# Side-chain changes in a minibinder against an IraD/Gp25-like protein

The target is a bacterial IraD/Gp25-like domain-containing protein.

Target sequence: METKTKHLPPPPVTWPLLPVPDGSGRLRYPSLEESIRQCIRIILTTAPGEQLMRPGFGAGLGRFLHEPNTLGTRRRIHDAVLDALDRWEPRIQVEQVSVETVTDRRDQIRVEIRYRVLRTRRPARAALTMTLES

Starting binder sequence: SDEEQEVRLPLPPPDDDGEPYGTAVIKRKGDRAHIEVTVESSWIAEAQVFAPYFVDELRDQGVKEIEVKWVIV

This is the structural model for those sequences.
């Protein structure tokens, strides 16, 4: 299976291709916690079809942007987030997903994920704000 | 040199205690490089985090054209 990402952008990104000079031969990478946060962001913000090499990748939250902010819509968002993270981010255990209306912004919801990093057993949080139809 | 160079990198890197989930093969000739990332499906997001690091290092080394190909297993 091939992907849409085969072309590379010219903009610079930190690239530790060569081994870090500590004798281990490893490349420099983001920390475990930084990597997980970036992965959660990718999973939650990937639009349908952006990852052609794996249909169904991501949470598909874009499909909710045309829905009113109802309890039913928030429950479906909750389930989509939980399912996507359980499926696509194996380094964490999701402990809670909350989807709540932003105070004084009826057209906005805040998705908050509380999770535990399995390797370190440390709890962590991530959040995303979405604007829905009013 | 204009000879093709190949580097094979495990995922996760060797200094990581995680379960193996893929491989990155980087082939470079002159100012062009190809990166083939083979990854188990549940690790796609993590592999996408690493790709910019490979690209930036190649750019720092003077590579001007970089192509990334993904293989899901």

All structures and binding outcomes here are computed predictions, not laboratory measurements.

## 1. Ser41Glu and Phe54Ile

Consider Ser41Glu with Phe54Ile, which together improve predicted binding. The starting binder has no reliable placement on the target, but this candidate does. Its loop residue Glu41 forms salt bridges with target Arg54 and Arg87 and rests against Trp88, while Ile54, on the binder's helix, only grazes target Leu27. An acid suits two arginines, though the changes' separate shares are unclear here. Both enter the baseline.

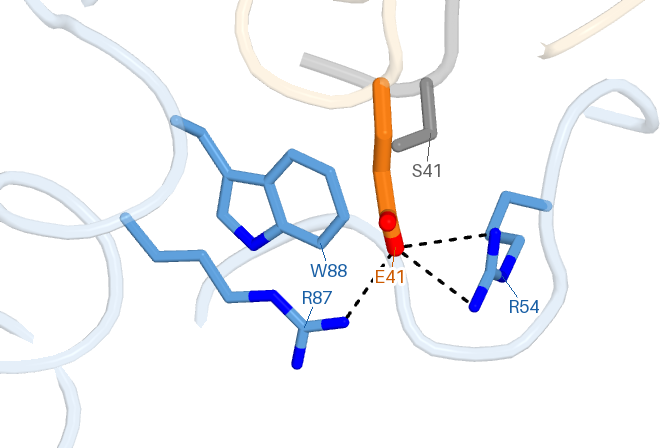
Ser41Glu beside target Arg54, Arg87 and Trp88, with the old side chain gray, the new one orange and target residues blue. Only one of the repeated predictions is pictured each time, with dashes for its possible hydrogen bonds; the description keeps to bonds found in a majority of the models.

## 2. Glu41Ile and Ile54Met

So, Glu41Ile with Ile54Met versus the baseline: the candidate is predicted to bind far more weakly. It has no dependable docking position. Isoleucine cannot form salt bridges with the target's arginines, a plausible cause, although binder Met54 may also contribute.

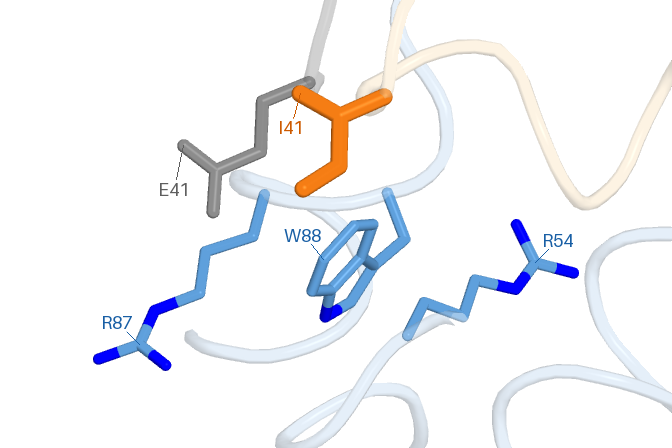
Glu41Ile beside target Arg54, Arg87 and Trp88.

## 3. Trp43Asn

Trp43Asn appears to impair modelled binding severely. In the baseline, this loop tryptophan lies against target Pro90 and Arg91; with asparagine, no clear complex emerges. Proline and arginine both stack well on aromatic rings, and a small amide probably cannot replace that broad surface.

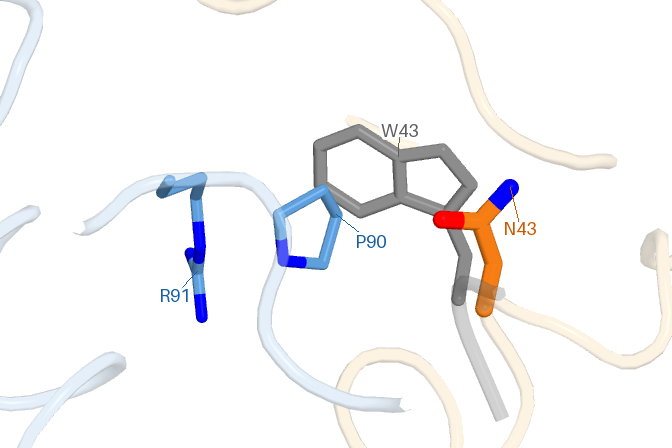
Trp43Asn overlaid on the baseline pose, with target Pro90 and Arg91.

## 4. Leu9Arg

The Leu9Arg change seems to hurt predicted binding badly. Leu9, on the binder's first strand, packs against target Trp15, whereas the arginine candidate cannot be placed with confidence. Bringing a charge into a hydrophobic contact is the likely cost.

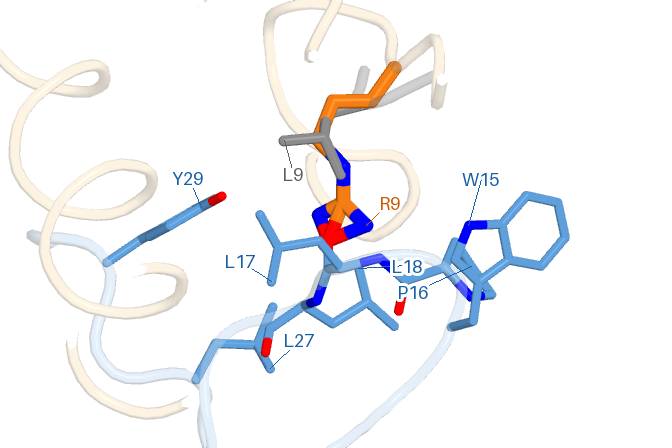
Leu9Arg near target Trp15, Leu17, Leu18 and Leu27.

## 5. Ile44Thr and Ile54Arg

The binder with Ile44Thr and Ile54Arg falls far short of the baseline in predicted binding. Its placement becomes uncertain. Before, binder Ile44 packs against target Arg54 and Phe57, and binder Ile54 sits near target Leu27. Both changes make hydrophobic helix positions more polar, so either could be responsible.

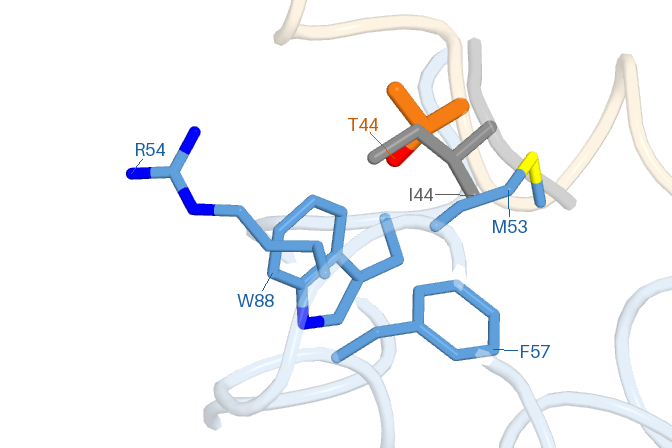
Ile44Thr overlaid on the baseline pose, with target Met53, Arg54, Phe57 and Trp88.

## 6. Pro13Gly

The predicted consequence of Pro13Gly is weakened binding. The binder's loop proline touches target Val13, Trp15 and Tyr29, while glycine holds no lasting contact. The binder shifts: its Gln5 and Val7 replace Leu9 on target Trp15, and its Gln61 leaves target Leu18. Proline may supply both a packing surface and a stiffer loop.

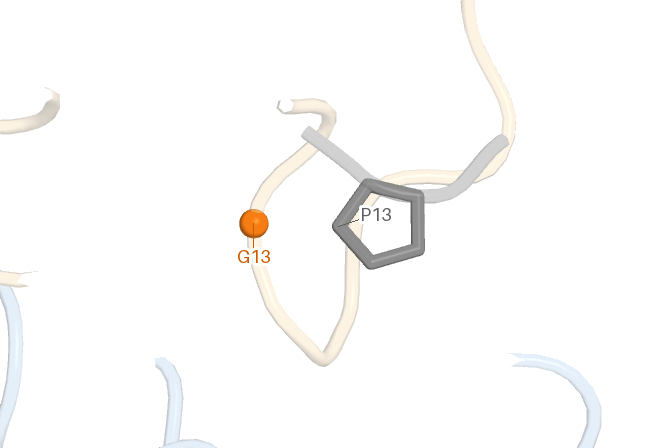
Pro13Gly, with the old binder overlaid on the new pose and no target residue close enough to draw.

## 7. Pro13Phe

Consider Pro13Phe, which worsens predicted binding. Phenylalanine might seem a natural partner for target Trp15 and Tyr29, yet the candidate finds no settled position. Hydrophobicity alone apparently cannot replace proline's compact shape or backbone constraint.

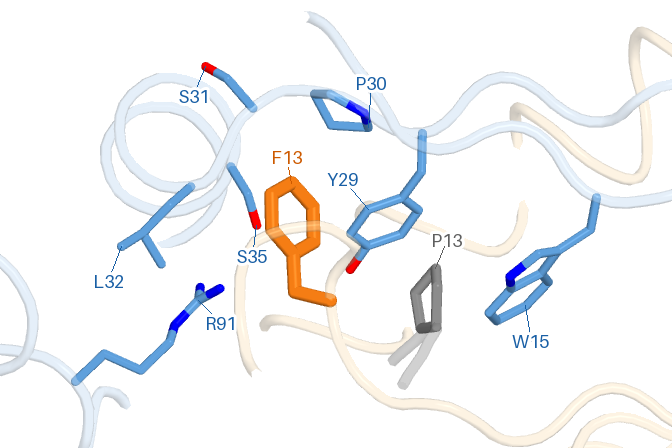
Pro13Phe overlaid on the baseline pose, near target Trp15, Tyr29 and Pro30.

## 8. Val49Tyr

Set against the baseline, the Val49Tyr candidate is expected to bind more weakly. Val49, on the binder's helix, meets target Gln38 and Cys39; tyrosine keeps both and adds Pro30 and Ser35. Elsewhere, binder Tyr21 gains a hydrogen bond to target Tyr29, but binder Gln61 and Ile72 lose target Leu18 and Met53, respectively. The larger ring may gain local contact at the expense of the overall fit.

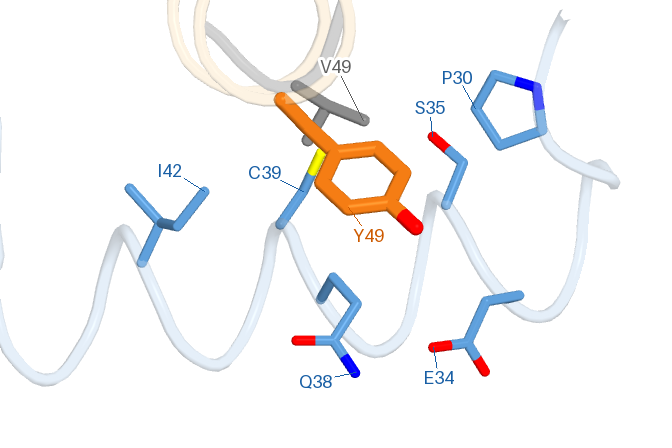
Val49Tyr among target Pro30, Ser35, Gln38 and Cys39.

## 9. Pro14Tyr and Ile26Trp

Pro14Tyr with Ile26Trp appears to impair computed binding greatly. In the baseline, the binder's loop Pro14 rests on target Trp15 and its strand Ile26 on target Leu17. With two bulky aromatics, no reliable arrangement emerges. Crowding is plausible, but cannot be assigned to either change.

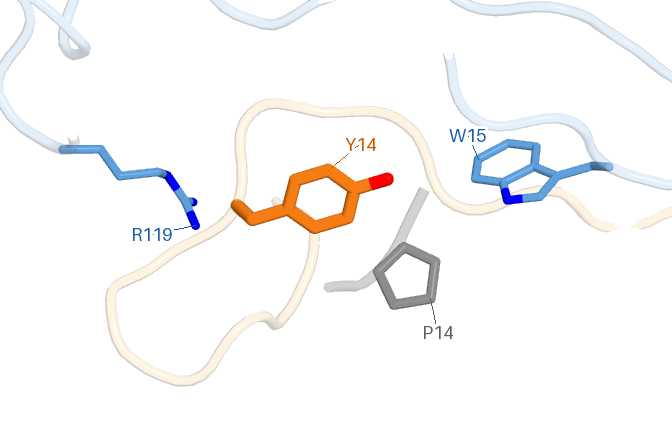
Pro14Tyr overlaid on the baseline pose, with target Trp15 and Arg119.

## 10. Tyr53Asp

The Tyr53Asp change seems to do heavy damage to predicted binding. Tyr53, on the binder's helix, packs against target Pro30, and with aspartate the docking becomes uncertain. A short, charged side chain is probably a poor substitute for a ring lying on proline.

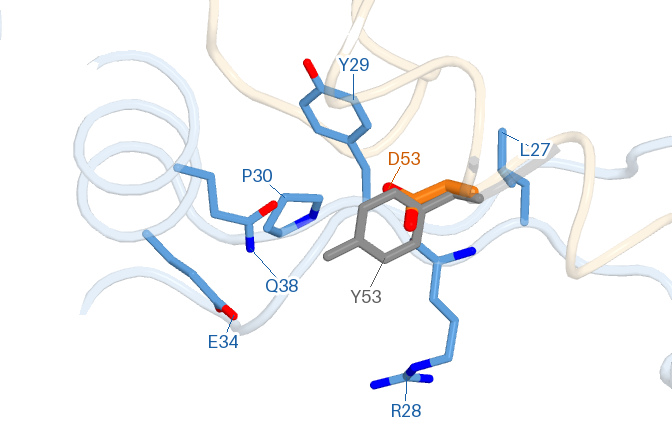
Tyr53Asp overlaid on the baseline pose, near target Tyr29, Pro30 and Glu34.

## 11. Ser42Lys

The binder with Ser42Lys roughly matches the baseline in predicted binding. The loop serine only skims target Arg87 through Pro90. Lysine packs against that proline, while binder Gln61 loses target Leu18. The effects may cancel or simply be small, and the baseline keeps serine.

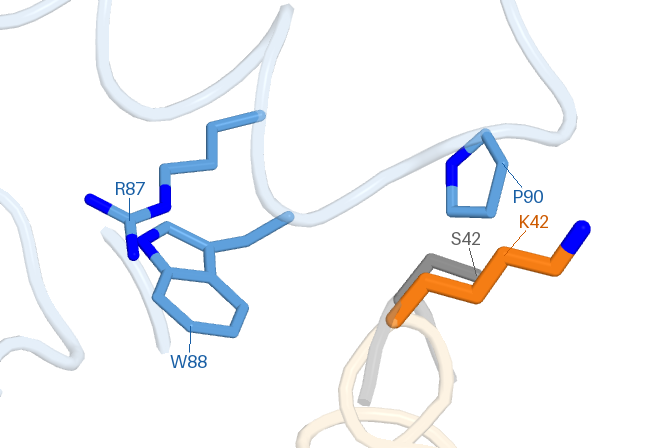
Ser42Lys beside target Arg87, Trp88 and Pro90.

## 12. Pro13Trp and Trp70Ala

The modelled consequence of Pro13Trp with Trp70Ala is weaker binding. The binder shifts, and its residue 13 trades target Val13, Trp15 and Tyr29 for Pro30, Ser31 and Leu32. Binder Ala70, on a strand, packs against target Met53, which tryptophan only brushes. Binder Leu9 and Gln61 lose target Trp15 and Leu18, respectively. The result fits a preference for Pro13, but leaves the effect of Trp70Ala unresolved.

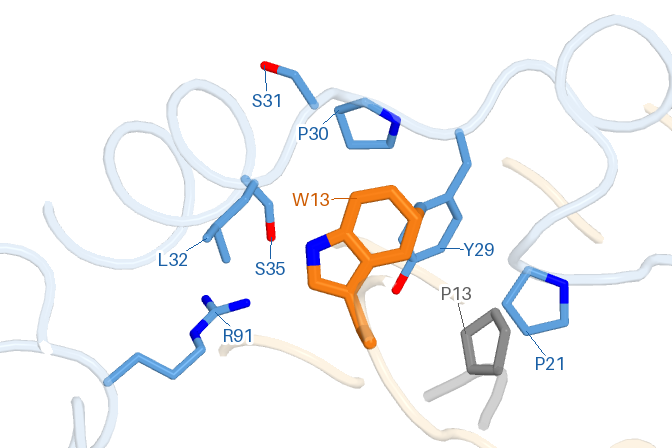
Pro13Trp near target Pro30, Ser31 and Leu32, with the old binder overlaid on the new pose.

## 13. Glu46Ala

Consider Glu46Ala, which greatly improves predicted binding. Glu46, on the binder's helix, hydrogen-bonds to target Ser35, packs against Cys39 and forms a salt bridge with Arg91. Alanine only lightly touches the latter two, but binder Asp15 gains a hydrogen bond to target Tyr29, and binder Tyr53 now packs against that ring too.

Burying a carboxylate means stripping away water, a cost that glutamate's contacts may not repay here. Alanine also favors helices and may allow a closer fit. This candidate becomes the baseline.

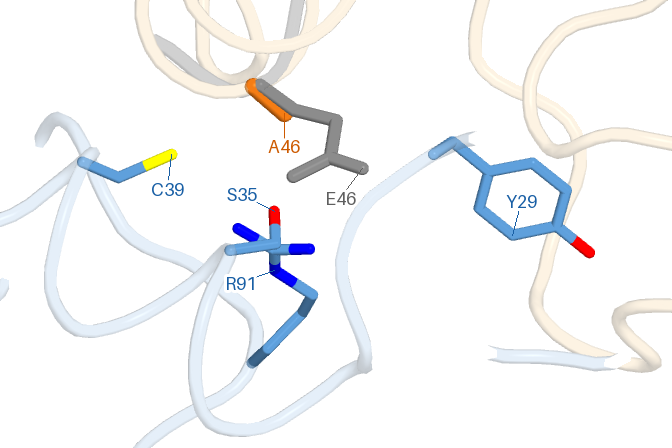
Glu46Ala among target Tyr29, Ser35, Cys39 and Arg91.

## 14. Asp15Gly and Tyr53Glu

So, Asp15Gly with Tyr53Glu versus the baseline: predicted binding is far weaker. Binder Gly15 cannot keep aspartate's hydrogen bond to target Tyr29. Binder Tyr53 covers target Arg28, Tyr29 and Pro30 and hydrogen-bonds to Gln38, whereas glutamate packs only against Leu27. Both losses may matter, though Tyr53Asp already suggests that an acid cannot replace this ring.

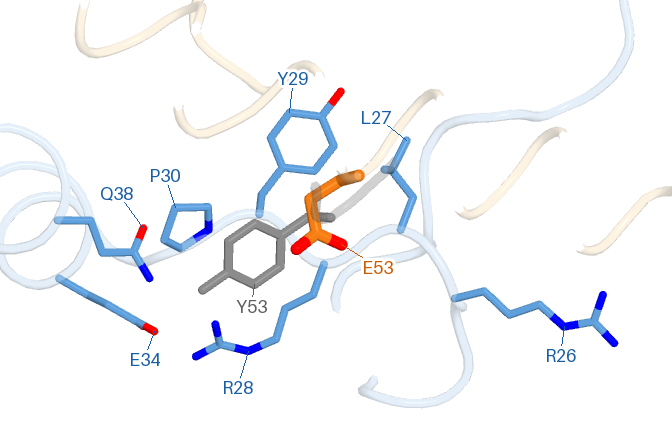
Tyr53Glu near target Leu27, Arg28, Tyr29, Pro30 and Gln38.

## 15. Gly18Glu

Gly18Glu appears to improve modelled binding. The binder's loop glycine scarcely reaches target Arg119, while glutamate packs against target Leu32 and forms a salt bridge with Arg91. That arginine thus regains an acidic partner, perhaps from a spot that accommodates charge better than binder position 46. The change joins the baseline.

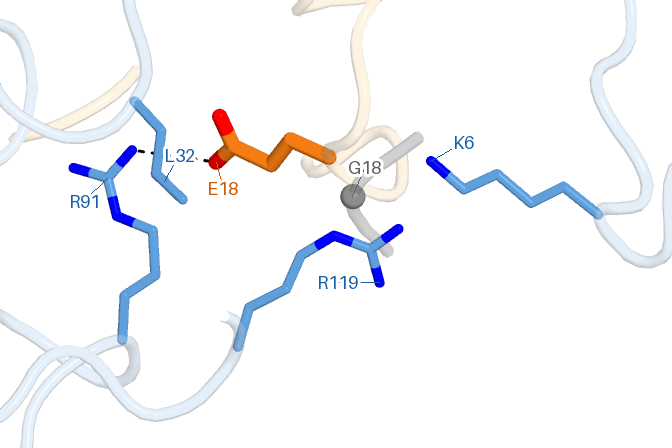
Gly18Glu near target Leu32, Arg91 and Arg119, with the old binder overlaid on the new pose.

## 16. Pro13Ile and Glu57Gln

The Pro13Ile and Glu57Gln changes together seem to hurt predicted binding. Binder Ile13 still touches target Tyr29. On the binder's helix, Gln57 stays against target Leu17, adding a hydrogen bond to its backbone and contact with Leu27. Binder Phe50 gains target Pro30, while binder Val7 loses target Trp15. These contacts do not clearly explain the decline; losing proline's rigidity might.

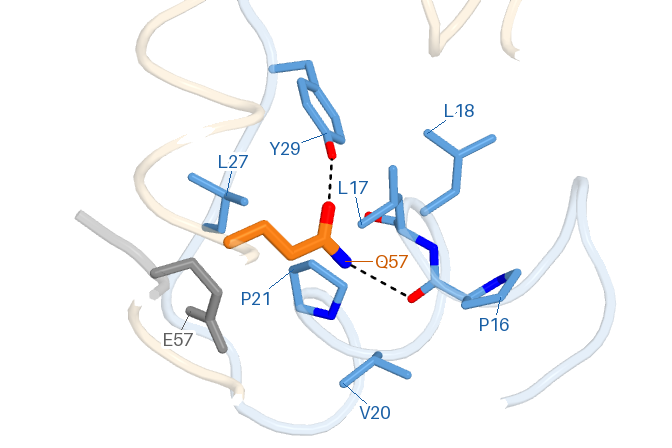
Glu57Gln near target Leu17, Leu18 and Leu27.

## 17. Glu18Asp

The binder with Glu18Asp is predicted to underperform the baseline. The shorter acid gives up target Leu32 and Arg91 and pairs with Arg119 instead. The binder shifts, and its Asp17 loses a backbone hydrogen bond to target Arg119. Since the charge is unchanged, glutamate's reach probably matters.

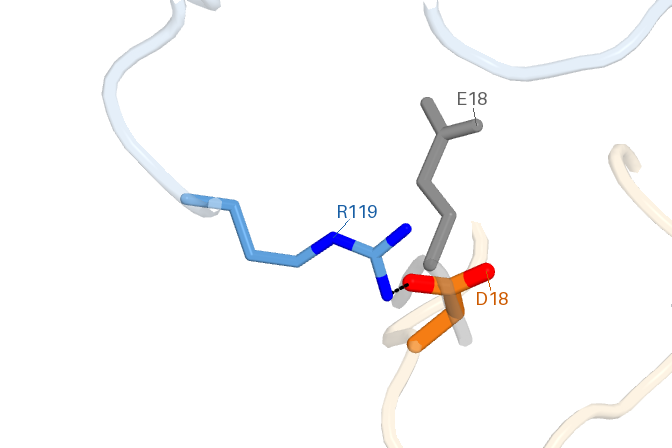
Glu18Asp beside target Arg119, with the old binder overlaid on the new pose.

## 18. Glu57Gly

The expected consequence of Glu57Gly is weakened binding. Binder Glu57 leans on target Leu17, and glycine keeps no consistent contact. Lost packing may explain this, as may glycine's tendency to destabilize helices.

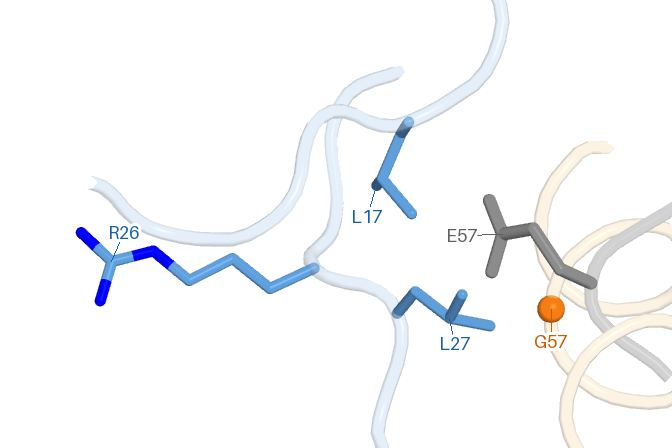
Glu57Gly near target Leu17, Arg26 and Leu27.

## 19. Glu41Ile

Consider Glu41Ile alone, which sharply worsens predicted binding. Isoleucine packs against target Arg54 and Trp88, but the salt bridges to Arg54 and Arg87 vanish. Binder Val7 moves from target Trp15 to Pro19, binder Pro14 picks up Trp15, and binder Glu57 hydrogen-bonds to the backbone of target Arg26. None of this compensates, which points to charge pairing as the main contribution of Glu41.

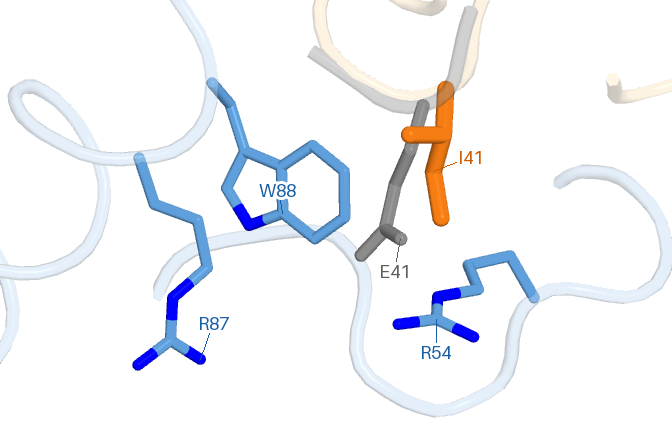
Glu41Ile with target Arg54, Arg87 and Trp88.

## What this target wants from a binder

The best design is candidate 15, which carries Gly18Glu, Ser41Glu, Glu46Ala and Phe54Ile. Its interface is confidently modelled, and it is predicted to bind far better than the start.

Final sequence: SDEEQEVRLPLPPPDDDEEPYGTAVIKRKGDRAHIEVTVEESWIAAAQVFAPYIVDELRDQGVKEIEVKWVIV

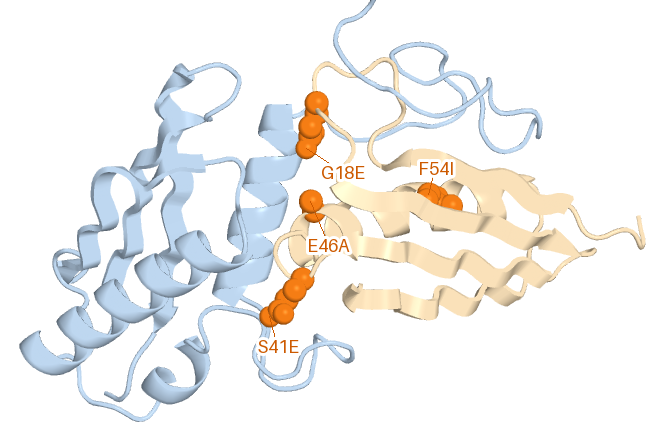
The final complex, with the target pale blue, the binder pale orange and side chains that differ from the start as orange spheres.

The predictions favor glutamates on binder loops facing target arginines: Glu41 for Arg54 and Arg87, and Glu18 for Arg91, where aspartate seems too short. They also favor aromatic rings against target prolines, with binder Trp43 on Pro90 and binder Tyr53 on Pro30 and its neighbors.

Near target Cys39, compact nonpolar side chains fare best, namely binder Ala46 and Val49. Binder Pro13 outranks every replacement tried, and position 57 does better with a side chain that reaches target Leu17. Binder Ile44 and Asp15 look worth keeping, though neither is changed alone, while position 42 tolerates lysine.

The predictions disfavor arginine at binder position 9, acids at 46 or 53, a bulky ring at 49, and loss of the charge at 41 or the ring at 43. Extra contacts alone are a poor guide, since a smaller side chain can give the better predicted fit.